The target is a bifunctional DNA primase/polymerase.

Target sequence: MTGPGGPGRLGDARFPRWAELRSAAVAFARHDWPVLRGTYSVMDGGRQVWCGRDGAVGLRPVDTDWSLGCTTRAPDVAQWWAEQPFSVLVATGYGVDCAELPSPFGRSMLNPLRAAGVRLPIMLTPVNTVVLFIQSVRWPRPALTALSLRSTGNWIPVPPTEQGNCSSGGYRWLVAPGSVDWQLPDLSSVTHVIESATGR

Starting nanobody, numbered sequentially along its chain: QVQLQESGGGLVQAGGSLRLSCAASGSISSDGINGWYRQAPGKQRELLASIVGRGLPLYADSVKDRFTISRDNAKNTVYLQINSLKPEDTAVYYCNSIPFNDGSGGESYWGQGTQVTVSS

Every structure and binding outcome here is computed, and none has been measured.

Round 1 makes the binder replacements G55V, L58W and Y59W. With this variant, binding is expected to fall sharply relative to the starting design. In the binder's CDR2 loop, V55 rests against target A146 but lacks the glycine's backbone hydrogen bond to target T145. W58 keeps the leucine's contact with target F105 and adds P104, while W59 gives up the tyrosine's packing on target R200. The added packing apparently does not repay these losses.

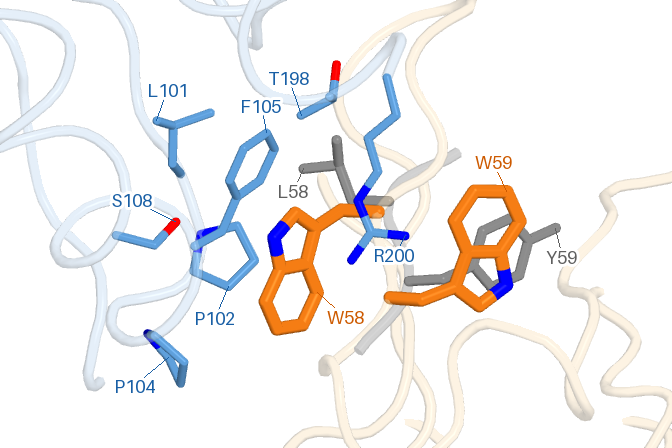
Binder replacements L58W and Y59W are shown near target P104, F105 and R200, with old side chains gray, new ones orange and target residues blue. Here and below, any dashes link polar atoms that lie close in one sampled model; the text counts only contacts that most of the models share.

Round 2 returns to the start with G55K, L58Q and E107Q. Think of these as a large downgrade to predicted binding. The variant cannot be placed reliably on the target, so its contacts are unknown. Binder L58 originally lies against target F105, and polar glutamine may be a poor partner for that aromatic ring.

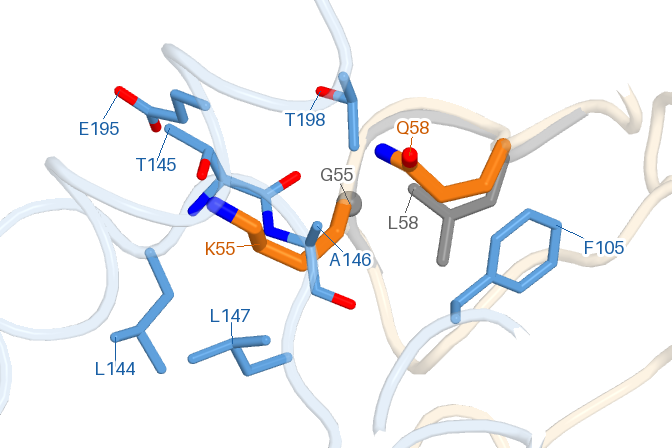
L58Q and G55K are overlaid on the earlier pose, near target F105, T145 and A146.

Round 3 tries S50N, G55S and N101F. For this variant, we'd expect much weaker binding than for the starting design. No dependable pose emerges. Phenylalanine lacks the amide of binder N101, a residue that hydrogen-bonds to target N154, and losing G55 may restrict the backbone beside target T145.

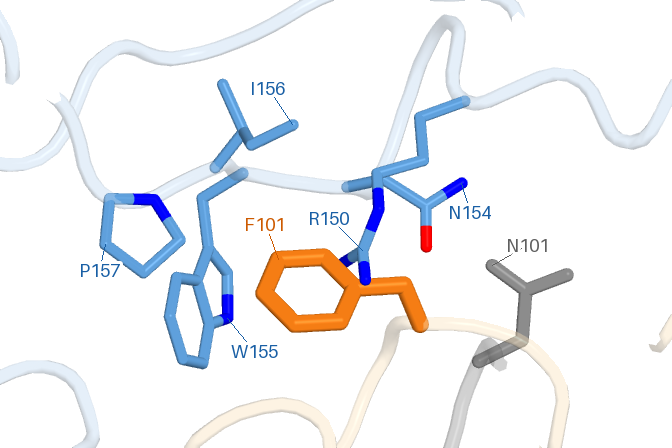
N101F is overlaid on the earlier pose, near target R150, N154 and W155.

Round 4 introduces G103D, G105D and G106A. Once these are made, binding is expected to decrease greatly. The original CDR3 glycines only brush the target, around L59, R150 and W155, and the variant's placement is uncertain, so contacts do not explain the loss.

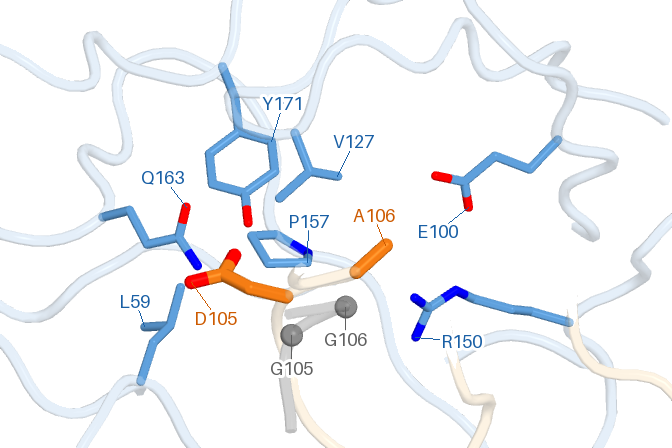
G105D and G106A are overlaid on the earlier pose, near target L59, V127 and R150.

Round 5 combines V52W, L56G and Y59R. Think of this set as a major downgrade in modelled binding. Binder V52 nestles among target L101, P102 and A146 to S148. Tryptophan reaches target F105 and hydrogen-bonds to the A146 backbone, but no longer packs along that stretch, and binder G32 and G53 lose their backbone bonds to target S148. The ring may be too bulky here. Binder G56 gains a backbone bond to target R200, while R59 finds no lasting partner.

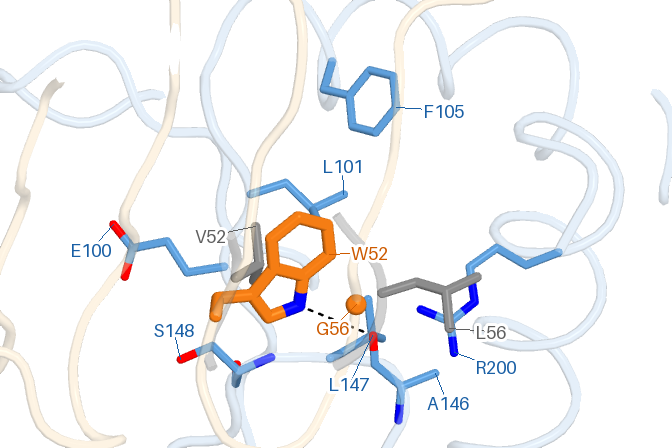
V52W and L56G are shown with target L101, F105, A146, S148 and R200.

Round 6 tests I33S, S50W and Y59D. Here we'd expect binding far weaker than the starting design's. With no trustworthy pose, the old contacts are the only guide. Binder I33, in CDR1, covers target E100, L101 and P102, which small, polar serine probably cannot do. Tryptophan may also crowd target P102 and F105, which binder S50 just grazes.

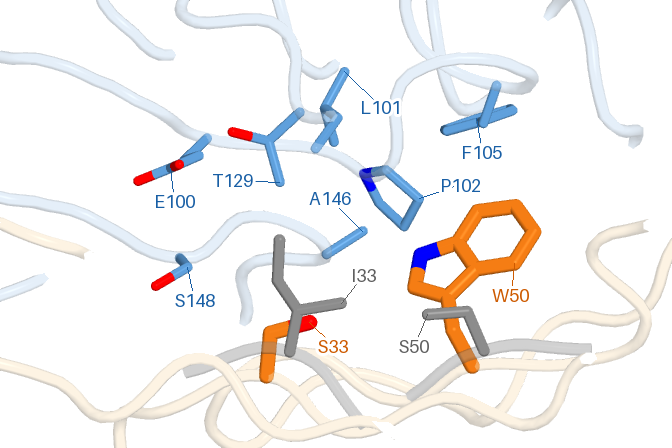
I33S and S50W are overlaid on the earlier pose, near target E100, L101, P102 and F105.

Round 7 makes I33M, Y59V and G103E. With these replacements, binding is expected to decrease relative to the start. Binder M33 keeps the isoleucine's partners and adds target T129, V59 loses target R200, and E103 remains peripheral. Binder F100 moves from target E100 to N154, and binder D102 gains a backbone bond to target W155. However, binder G32 and G53 again lose their bonds to target S148, which may outweigh the gains.

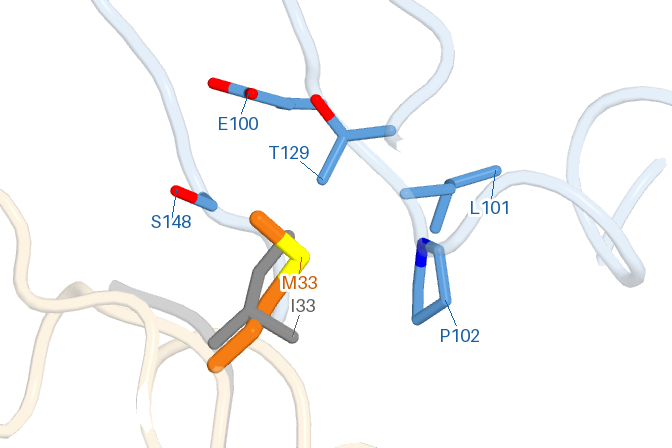
I33M is shown with target E100, L101, P102, T129 and S148.

Round 8 brings G55A, L56Y and G105F. Think of them as a steep downgrade to predicted binding. Binder A55 packs on target A146 and L147, while Y56 lies along target L144 to A146 and takes over the backbone bond to T145. Binder F105 meets target E100 and R150. Yet the pose shifts: binder I33 leaves target E100 and L101, and binder G32 loses its bond to target S148. The new contacts seem to come at the expense of central ones.

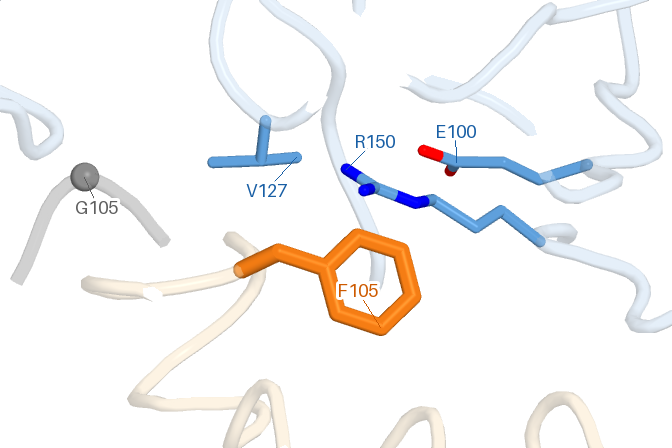
G105F is shown near target E100, V127 and R150, with the old binder overlaid on the new pose.

Round 9 applies D31N, G103D and S104T, still to the starting design. For this variant, we'd expect stronger binding, and it becomes the best design so far. Binder N31 keeps the backbone bond to target S148, packs against that residue and adds a hydrogen bond to the L149 backbone. Unlike aspartate, asparagine has a side-chain donor, which plausibly suits this target strand. Binder D103 gains a backbone bond to target R60, and T104 has no persistent contact.

Elsewhere, binder I33 gains target S148 and binder S50 settles onto target P102 and F105, while binder V52 leaves target L101 and P102, and binder G32 loses its bond to target S148. No single replacement can take the credit, and G103D also appears in the losing round 4.

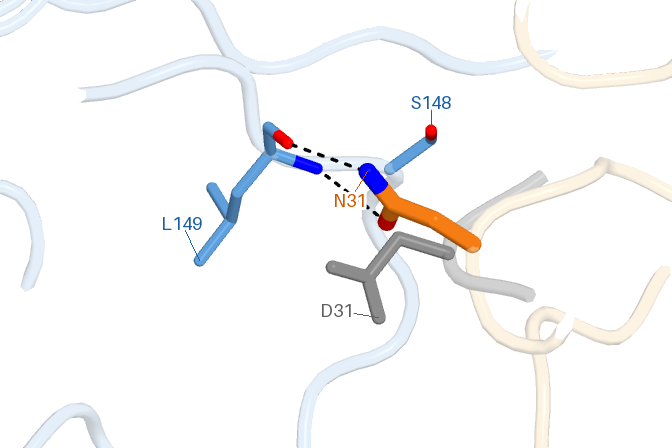
D31N is shown with target S148 and L149.

Round 10 adds L56Q, L58Y and F100E to the round 9 design. Once these are included, binding is expected to drop far below that design's. The variant has no reliable pose. In its parent, binder L56 holds the backbone bond to target T145, L58 lies on target F105 and A146, and F100 on target R150 and N154. Glutamate could in principle pair with the arginine, but it lacks the ring's flat packing surface.

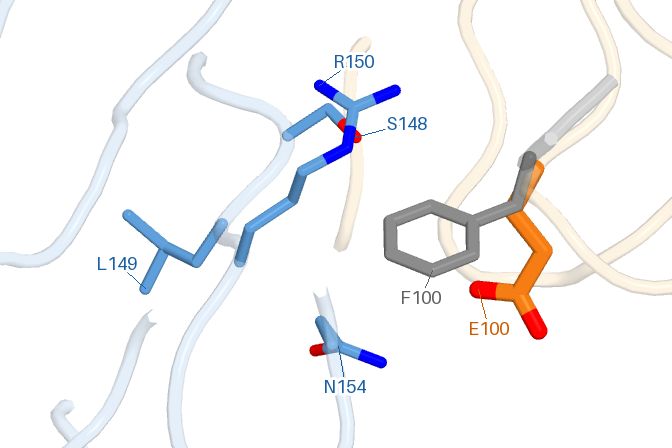
F100E is overlaid on the earlier pose, near target R150 and N154.

Round 11 tries I33M, S50K and I98V. Think of this combination as a large downgrade in computed binding. Its placement is also unresolved. Binder I98 only skims target V127 and T129 in the parent, whereas S50 fits against target P102 and F105, a nonpolar patch that probably accommodates a long, charged lysine poorly.

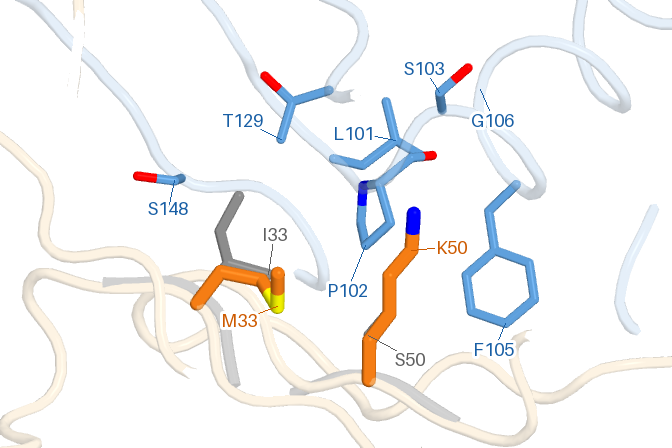
I33M and S50K are overlaid on the earlier pose, near target L101, P102 and F105.

Round 12 makes N31T, I33L and L58G. We'd expect this variant to bind much more weakly than the best design so far. Its contacts cannot be assigned with confidence. Threonine may be too short to reproduce the asparagine's bond to target L149, leucine changes the shape presented to target E100 through P102, and glycine leaves no side chain to cover target F105.

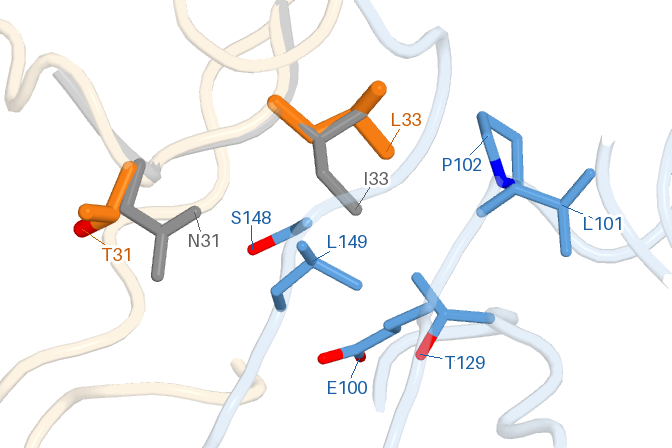
I33L and N31T are overlaid on the earlier pose, near target E100, P102, S148 and L149.

Round 13 introduces S50G, G55N and N101Y. With these in place, binding is expected to decrease sharply. Binder G50 loses the serine's packing on target P102 and F105, while N55 and Y101 remain marginal. CDR2 contacts also rearrange: binder V52 returns to target L101 and P102, and binder R54 gains a backbone bond to target A146, but L56 loses its bond to target T145. Since both smaller and larger residues at binder position 50 accompany losses, serine may be about the size that fits.

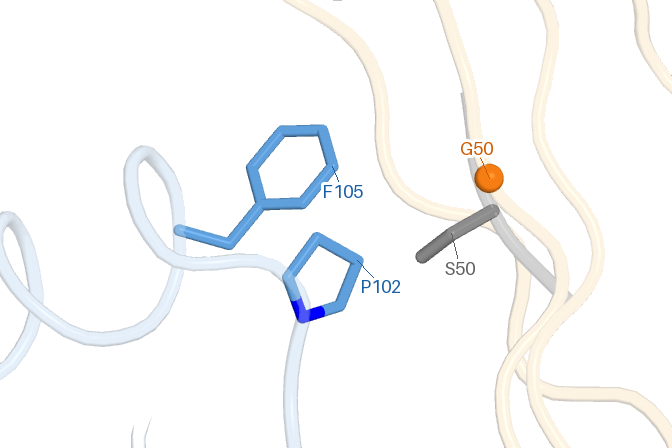
S50G is shown with target P102 and F105.

Round 14 tests R54A, G105P and G106P. Think of these as an upgrade to predicted binding over the round 9 design, and all three are carried forward. Binder P105 packs against target L59 and W155, where the glycine has no stable contact. Binder A54 still just brushes target L144, and P106 only grazes target V127 and R150. Proline stacks well on aromatic rings and may stiffen CDR3 in a useful shape, though the three contributions cannot be separated.

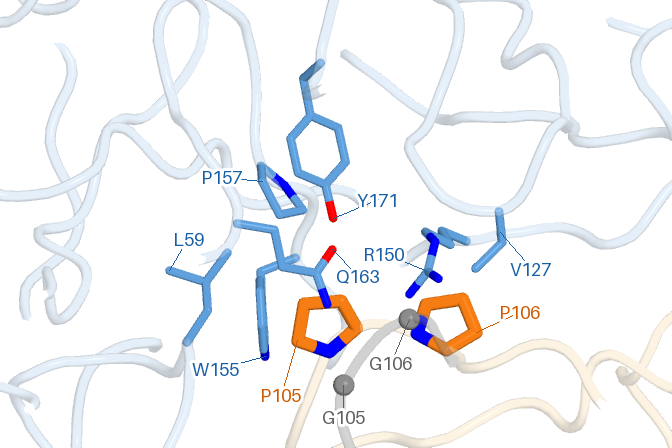
G105P and G106P are shown with target L59, V127, R150 and W155.

Round 15 adds V52L, F100D and S108F. For this variant, we'd expect binding far weaker than the round 14 design's. Binder L52 trades the valine's packing on target A146 to S148 for L101. D100 gives up the ring's packing on target R150 and N154, while F108 simply keeps target V127. Binder G32 and G53 gain backbone bonds to target S148, but binder N31 and L56 lose hydrogen bonds to target S148 and T145, respectively. As in round 5, enlarging binder position 52 may disturb the fit along this stretch.

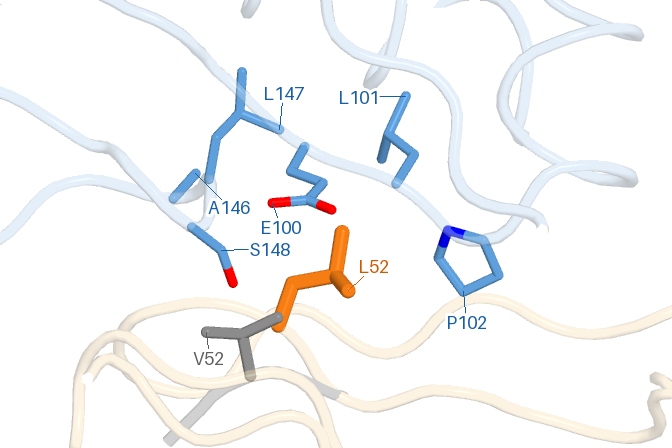
V52L is shown with target L101, A146, L147 and S148.

Round 16 combines I33S, A54I and F100M. Once these are made, binding is expected to fall far below that of the best design so far. Binder I54 gains target A146 and M100 lies against target S148 and R150, but S33 retains only a glancing contact with target P102. Binder L47 and S50 also lose that proline, and binder N31 loses a hydrogen bond to target S148, suggesting that the isoleucine helps seat its neighbours.

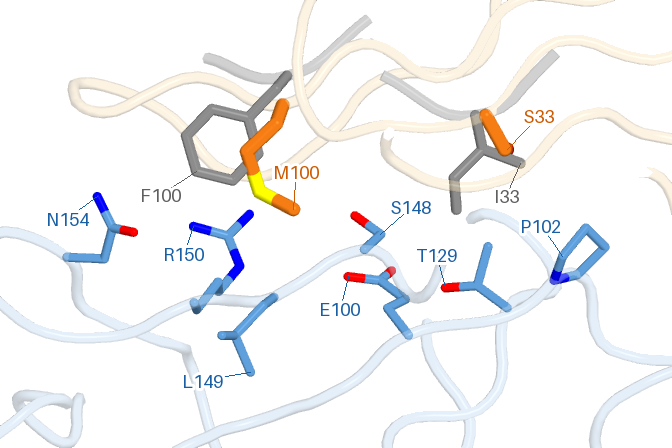
F100M and I33S are shown with target E100, P102, S148, R150 and N154.

The best design overall comes from round 14 and carries D31N, R54A, G103D, S104T, G105P and G106P. Its interface is modelled with confidence, and it is predicted to bind far better than the start.

Final sequence: QVQLQESGGGLVQAGGSLRLSCAASGSISSNGINGWYRQAPGKQRELLASIVGAGLPLYADSVKDRFTISRDNAKNTVYLQINSLKPEDTAVYYCNSIPFNDDTPPESYWGQGTQVTVSS

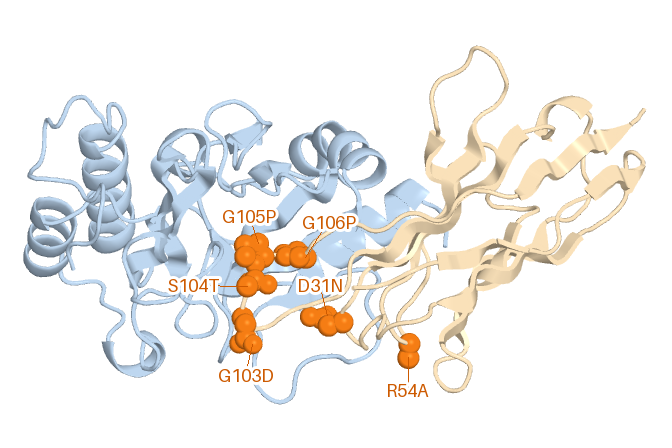
The final complex is shown with the target pale blue, the binder pale orange and side chains that differ from the start as orange spheres.

The predictions favor a binder that covers the target's E100 to F105 stretch with medium-sized aliphatic side chains, I33, L47 and L58, beside a small S50. Along target T145 to L149, they favor a compact V52, a backbone hydrogen bond from L56 and an amide at N31. In CDR3, they favor aromatic F100 against target R150 and N154, and P105 against target L59 and W155. Binder I98 and S108 on target V127, and hydrogen bonds from binder D102 and K64 to target W155 and T198, complete the interface.

Because replacements always come in groups, the cautions are inferences. The predictions disfavor sets that replace binder G55, reshape I33, S50 or L58, enlarge V52, or remove the ring of F100, and extra contacts generally count for little when they unsettle the fit around target P102 and S148.